Designing a minibinder against a lysine-specific metallo-endopeptidase domain-containing protein

An arginine stood at the heart of the site, on a positively charged helix of the target, a lysine-specific metallo-endopeptidase domain-containing protein. The same helix offered a patch of small and nonpolar residues, and nearby loops carried aspartates. All structures and outcomes described here were predicted by a model, and none was measured in an experiment.

Target sequence: MTTIHTAFWNDRRAAVRHASIQWTVRDGNRQRCYNSEAARLHPRAGKFDDRQAAKGFARLCAKIAIRHMIATGVIADYDKVTQEVVRASFKVAMTKESRAVCDGCSAGVYFAKWGWTDTIITHEVAHWADQWAHKLGGKATLSAYEPHGPKWRGWYTYLLAAASDRFTVEGITAGWKADRLPVLMP

Starting binder sequence: SSSSSAVEKKKKELKDEIIQLSDVLIIKLKEVKDSGKISPTAAQIIINLIILIIENIIKLKKL

Folding the sequences together gives this model.
Amino acid sequence: MTTIHTAFWNDRRAAVRHASIQWTVRDGNRQRCYNSEAARLHPRAGKFDDRQAAKGFARLCAKIAIRHMIATGVIADYDKVTQEVVRASFKVAMTKESRAVCDGCSAGVYFAKWGWTDTIITHEVAHWADQWAHKLGGKATLSAYEPHGPKWRGWYTYLLAAASDRFTVEGITAGWKADRLPVLMP
Amino acid sequence: SSSSSAVEKKKKELKDEIIQLSDVLIIKLKEVKDSGKISPTAAQIIINLIILIIENIIKLKKL
Repeated sequence: MTTIHTAFWNDRRAAVRHASIQWTVRDGNRQRCYNSEAARLHPRAGKFDDRQAAKGFARLCAKIAIRHMIATGVIADYDKVTQEVVRASFKVAMTKESRAVCDGCSAGVYFAKWGWTDTIITHEVAHWADQWAHKLGGKATLSAYEPHGPKWRGWYTYLLAAASDRFTVEGITAGWKADRLPVLMP
Repeated sequence: SSSSSAVEKKKKELKDEIIQLSDVLIIKLKEVKDSGKISPTAAQIIINLIILIIENIIKLKKL
């Protein structure tokens, strides 16, 4: 509520809003990623029977992602405004649809009960994390974005292994490699 | 009274998150209890959940 905080917040919000301008999308490996998950990840997934636990798992993944963005410098440790903007943008709901949404002002993950698994939840939270890392990477927002590219596979791998003891980075990475899908760890 | 709407929304979000993270923690604790074993990865997940829950409780108390 201080004048300094308000001015900084307004400037930062304007910068984040401009970074939400749509970028060119390349998604040629989408189906290959789905096939790899169906063969190697989803059969081993842990399932949540409770809506609150599924939401809790999504929130755990999001907090791990934010902490990693700070630890690696994607978000500066001193930049508390950006940290709060990213944190506040994460929304989770459980519906009949499974999807991820990030438009710079809100990002939601929505799951039918069939998608209340650690792998499917992490798949969608990885989109949210990857979109923020892409926006905050300091490059022009007109760079091509790959929703199911190597950076997204990196976030998926990192988050799943950090939030679920059913999986390891090594095991997940071996699966991507076997399907010739490169991984760039965050 | 109108400014309190943002505070009440934040309080509800923190409460929901505390409940949601607690439900995950209970699942992990029951798995450890039933198996009698705890892996290093499971221990890190449990510790992280506890820290996150406590941080949210502290934030809630400050509102």

The binder had 63 residues and two helices. Its first helix lay against that arginine, target Arg59, while its second reached target Arg67 and the loop around target Asp165. Each trial altered the current lead, the best design up to that point.

1. The first trial changed binder glutamine 20 to methionine and lysine 61 to isoleucine. Gln20, on the first helix, had hydrogen-bonded to target Gln52 and Arg59 and rested against Gln52 and Lys55, while Lys61, on the second, had no lasting contact. With these substitutions, the binder was predicted to bind much less tightly. It could not be placed reliably on the target. Lost hydrogen bonding was a plausible cause, though this trial did not separate the changes.

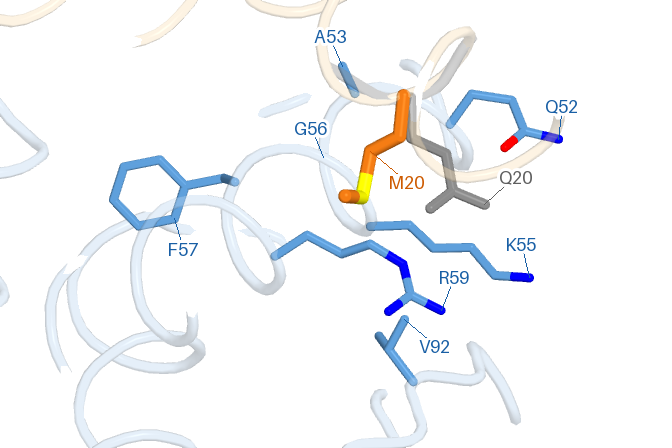
Glutamine 20 to methionine is overlaid on the earlier pose near target Gln52, Lys55 and Arg59, with the old side chain gray, the new one orange and target residues blue. In every panel, a dashed line is a polar contact in that particular model; the text counts only contacts that most of the models share.

2. Binder glutamine 20 to methionine was next tried alone, again replacing the partner of target Gln52 and Arg59. Swapping it in left a far weaker predicted binder, with no dependable pose. This substitution was therefore enough to do the damage, probably because methionine lacks the amide with which glutamine donates and accepts hydrogen bonds.

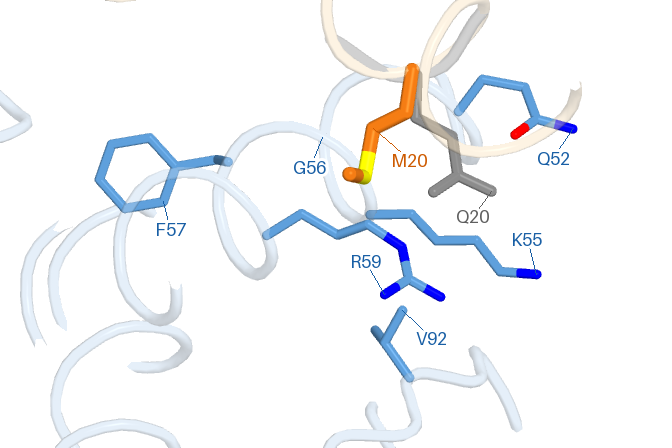
Glutamine 20 to methionine is overlaid near target Gln52, Lys55 and Arg59.

3. On the binder's first helix, this trial changed glutamate 13 to glutamine and valine 24 to serine. Glu13 had no stable partner, whereas Val24 sat against target Ala53, Gly56 and Phe57. The pair was a large loss for predicted binding. The pose became uncertain, but polar serine may have been a poor cover for that nonpolar patch.

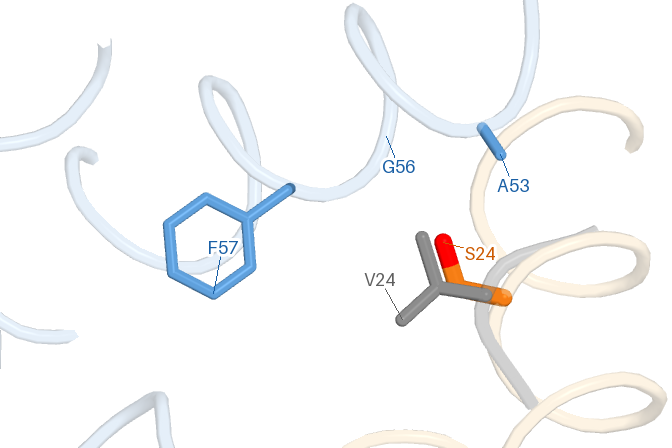
Valine 24 to serine is overlaid near target Ala53, Gly56 and Phe57.

4. Binder glutamate 17 to aspartate came with leucine 52 to tryptophan. Glu17, on the first helix, had touched target Arg59 and formed a salt bridge with Lys63. Leu52, on the second, had leaned on target Lys63 and Arg67. With both changes, the modelled binder appeared to bind much less tightly. No trustworthy pose emerged. The shorter acid may have fallen short of its partner, or the bulky ring may have crowded the target helix.

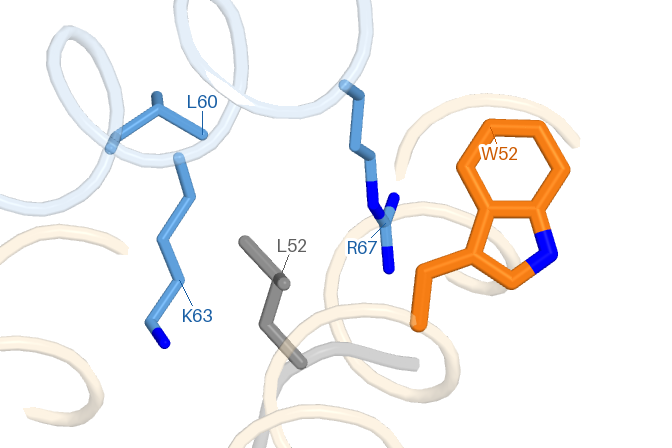
Leucine 52 to tryptophan is overlaid near target Leu60, Lys63 and Arg67.

5. This trial changed binder lysine 10 to histidine and glutamate 55 to leucine, one on each helix. The old residues had formed salt bridges with target Glu84 and Arg67, respectively. After the swap, the design ended up a far weaker binder in the prediction. Its placement was unresolved, and losing either charge pair could have contributed.

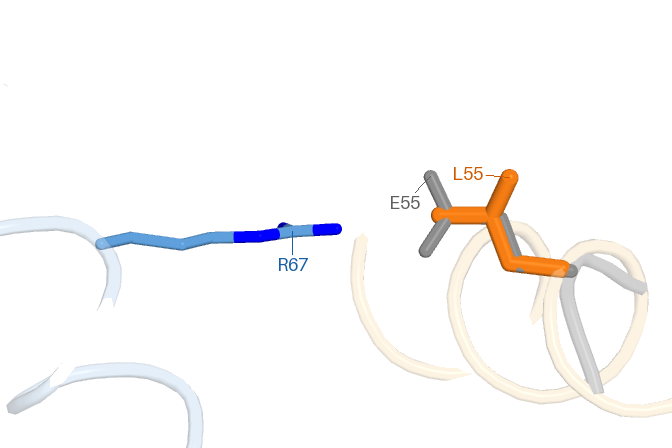
Glutamate 55 to leucine is overlaid near target Arg67.

6. Binder glutamate 17 to alanine trimmed the side chain that had met target Arg59 and Lys63. The substitution was a large loss for computed binding. Although no reliable structure resulted, the outcome suggested that this basic stretch of the target favored an acid able to reach it.

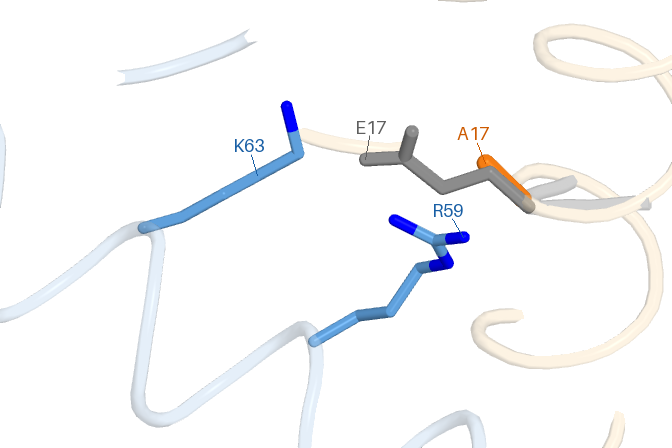
Glutamate 17 to alanine is overlaid near target Arg59 and Lys63.

7. Binder isoleucine 27 to alanine was paired with isoleucine 45 to valine. Ile27, on the first helix, had grazed target Phe48 and Ala53, and Ile45, on the second, had lain against target Ala163, Ser164 and Asp165. With these smaller side chains, the binder was expected to hold the target far less tightly. The model settled on no clear pose. Either truncation might have left a gap in the packing.

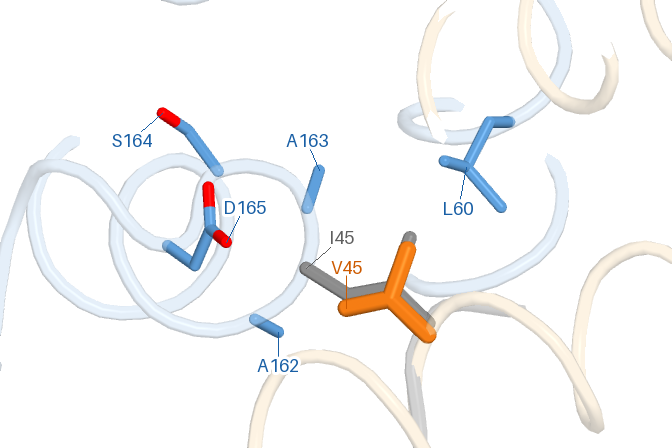
Isoleucine 45 to valine is overlaid near target Ala163, Ser164 and Asp165.

8. Binder alanine 42 to histidine altered a second-helix residue that had nestled against target Asp165. Swapping in histidine produced a much weaker predicted binder. Its contacts could not be established, but the ring may have been too large for a space previously occupied by a methyl group.

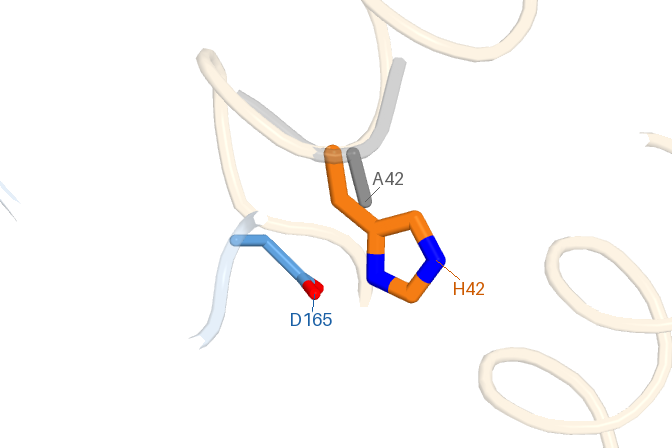
Alanine 42 to histidine is shown with target Asp165.

9. Binder isoleucine 51 to tyrosine replaced a second-helix residue that had only brushed target Arg67. The change was a heavy loss for modelled binding. It yielded no convincing pose, and so slight an original contact did not explain the result.

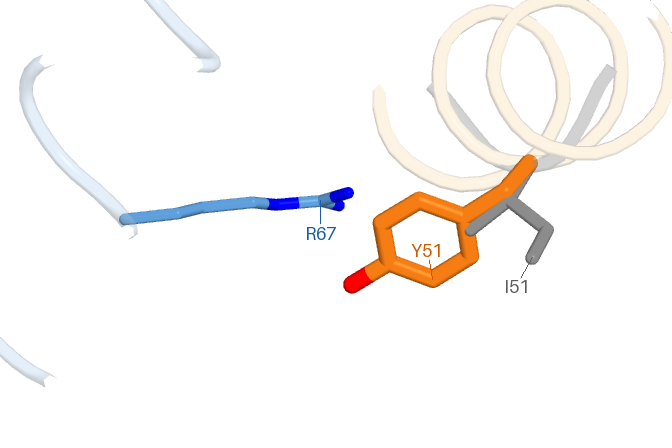
Isoleucine 51 to tyrosine is overlaid near target Arg67.

10. This trial changed binder serine 39 to aspartate and glutamate 55 to methionine. Ser39, in the connecting loop, had lightly touched target Asp165, and Glu55 had paired with target Arg67. With these substitutions, the binder was predicted to bind far less tightly. Its position was again uncertain. The new aspartate may have repelled target Asp165, or the missing salt bridge may have mattered, but Glu55 had not been changed alone.

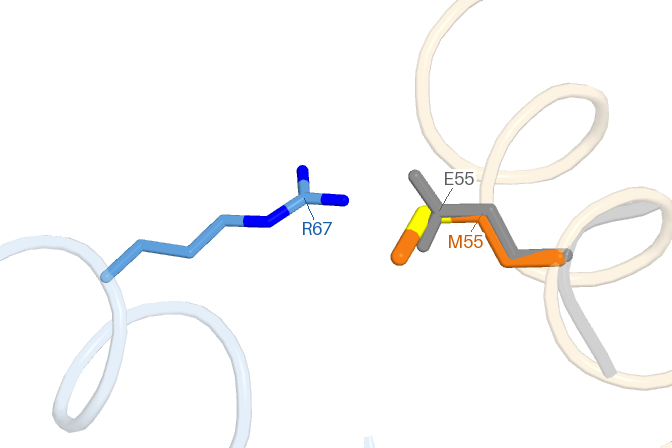
Glutamate 55 to methionine is overlaid near target Arg67.

11. Binder leucine 52 to aspartate put an acid where leucine had rested on target Lys63 and Arg67. With this swap, the design ended up a stronger predicted binder and became the current lead. Asp52 kept the contact with Lys63 and formed a salt bridge with Arg67, so a compact negative side chain probably suited these positive neighbors better than leucine or tryptophan. Elsewhere, binder Lys10 lost its salt bridge to target Glu84, binder Asn48 its hydrogen bond to target Arg67, and binder Ile45 its contact with target Asp165. Those interactions were apparently dispensable in this design.

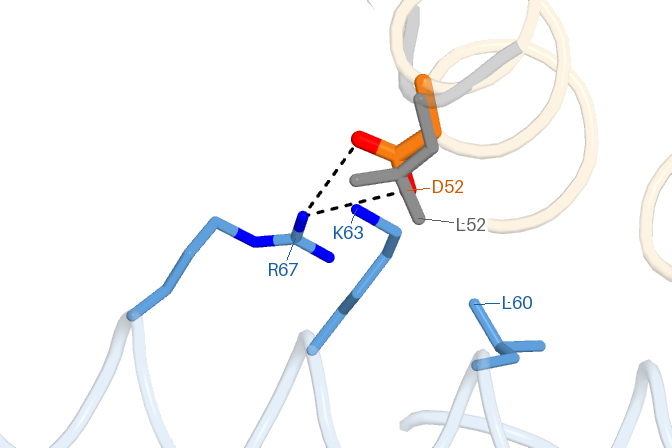
Leucine 52 to aspartate is shown with target Leu60, Lys63 and Arg67.

12. Keeping Asp52, this trial changed binder aspartate 23 to phenylalanine and threonine 41 to lysine. Asp23, on the first helix, had touched target Gln52 and Ala53 and lain near the like charge of Asp50. Thr41, on the second, had touched target Asp165. The pair was a gain for predicted binding, and both joined the current lead. Phe23 lay against target Asp50, Gln52 and Ala53, while Lys41 hydrogen-bonded to the backbone of target Ala161, Ser164 and Phe167. Binder Ile27 also settled against target Phe48, and binder Lys28 hydrogen-bonded to the backbone of target Ala163. The ring plausibly replaced repulsion with packing, and lysine's positive tip may have suited the carbonyls exposed at the end of a target helix. Neither substitution could be credited alone.

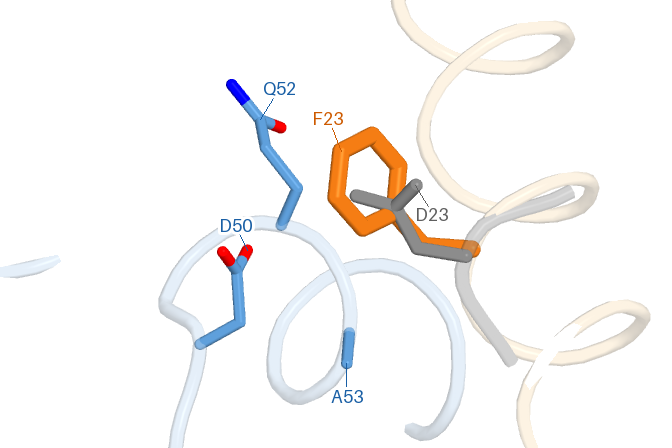
Aspartate 23 to phenylalanine is shown with target Asp50, Gln52 and Ala53.

13. Binder glutamine 20 to methionine was now combined with lysine 30 to arginine. In the current lead, Gln20 hydrogen-bonded to target Gln52 and Arg59 and pressed against them and Lys55, while Lys30, on the same helix, had no regular partner. With these changes, the modelled binder appeared to bind much less tightly. Met20 touched target Lys55, Gly56 and Arg59 without hydrogen bonding, and Arg30 found no partner. Target Arg59 lost its salt bridge with binder Glu17 and its contact with binder Leu21. Binder Lys28 traded its backbone bond for a salt bridge with target Asp165, which binder Lys41 and Ala42 now also touched. These additions seemingly did not offset the disruption around Arg59.

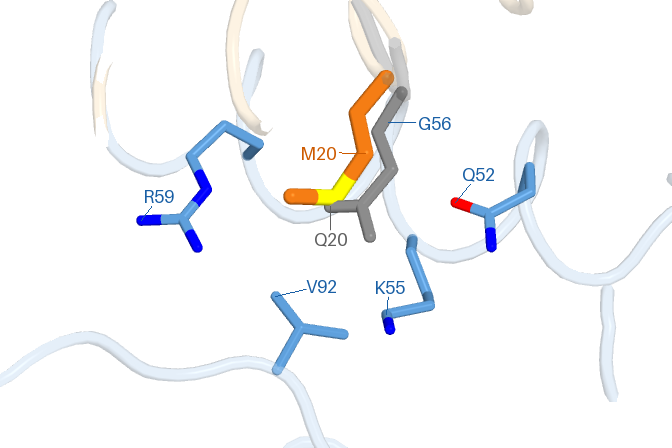
Glutamine 20 to methionine is shown with target Gln52, Lys55, Gly56 and Arg59.

14. Binder glutamine 20 to methionine was then made alone in the current lead, replacing the amide that met target Gln52 and Arg59. The swap left a far weaker predicted binder. Met20 rested on target Lys55 and Arg59, and the same contacts with target Asp165 appeared. The glutamine's hydrogen bonds were gone, as were the Glu17 salt bridge and Leu21 contact with target Arg59, and binder Ile27 left target Phe48. Glutamine thus seemed to help position its neighbors too.

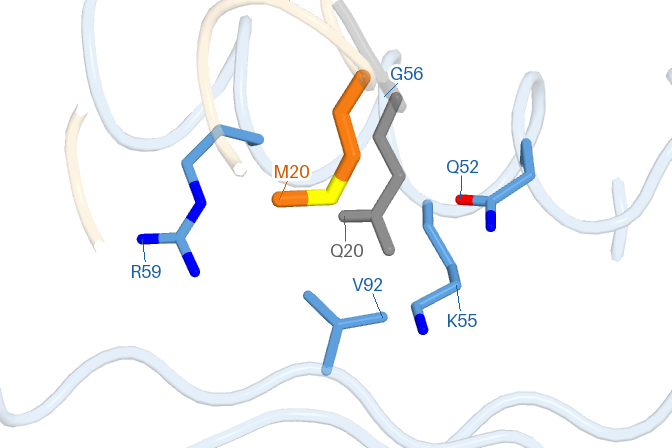
Glutamine 20 to methionine is shown beside target Gln52, Lys55 and Arg59.

15. Binder serine 1 to glycine changed the tip of the chain, which had no persistent contact with the target. The substitution was roughly binding-neutral in the prediction, and the current lead was kept. Glycine also stayed out of the interface, which likely explained the result.

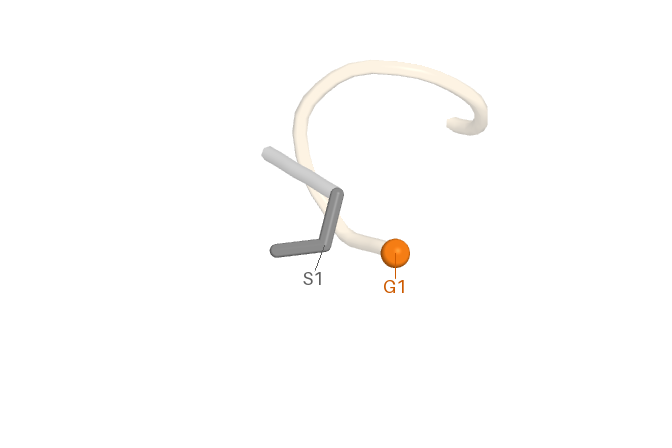
Serine 1 to glycine is shown with no target residue close enough to draw.

16. This trial changed binder isoleucine 19 to lysine and glutamine 20 to methionine. Ile19 had no stable contact, while its neighbor Gln20 hydrogen-bonded to target Gln52 and Arg59. With the pair, the binder was predicted to bind far less tightly. Lys19 found no partner, and Met20 lay against target Lys55, Gly56 and Arg59. The contacts with target Asp165 reappeared, but binder Glu17 and Leu21 let go of Arg59. Given its effect alone, methionine was the probable cause.

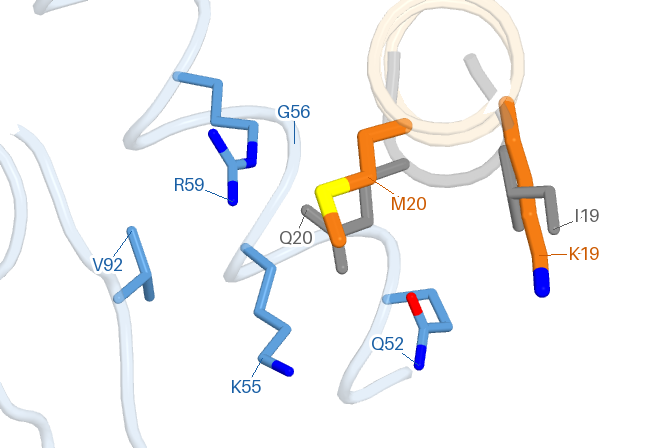
Glutamine 20 to methionine and isoleucine 19 to lysine are shown with target Gln52, Lys55, Gly56 and Arg59.

The best design overall came from trial 12 and was predicted to bind far better than the start. It carried leucine 52 to aspartate, aspartate 23 to phenylalanine and threonine 41 to lysine.

Final binder sequence: SSSSSAVEKKKKELKDEIIQLSFVLIIKLKEVKDSGKISPKAAQIIINLIIDIIENIIKLKKL

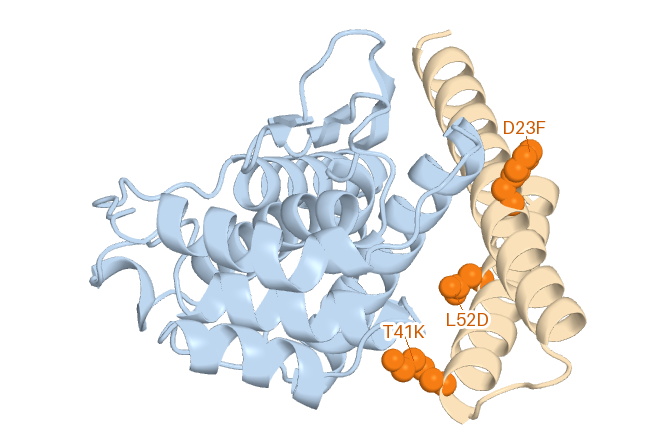
The final complex is shown with the target pale blue, the binder pale orange and the side chains that differ from the start as orange spheres.

The predictions favored a binder that met the target's basic helix with acids and an amide: Glu17 for target Arg59 and Lys63, Asp52 for target Arg67, and Gln20 for target Gln52 and Arg59. Nonpolar binder residues Leu21, Val24, Ile27, Ile45 and Leu49 supplied the packing. An aromatic ring at binder position 23, beside target Asp50, was favored jointly with a lysine at 41 that reached the target backbone around Ser164.

The clearest binder substitutions to avoid, each predicted to weaken binding on its own, were methionine at 20, alanine at 17, histidine at 42 and tyrosine at 51. Paired trials argued more tentatively against serine at 24, tryptophan at 52, smaller residues at 27 and 45, and removing the acid at 55.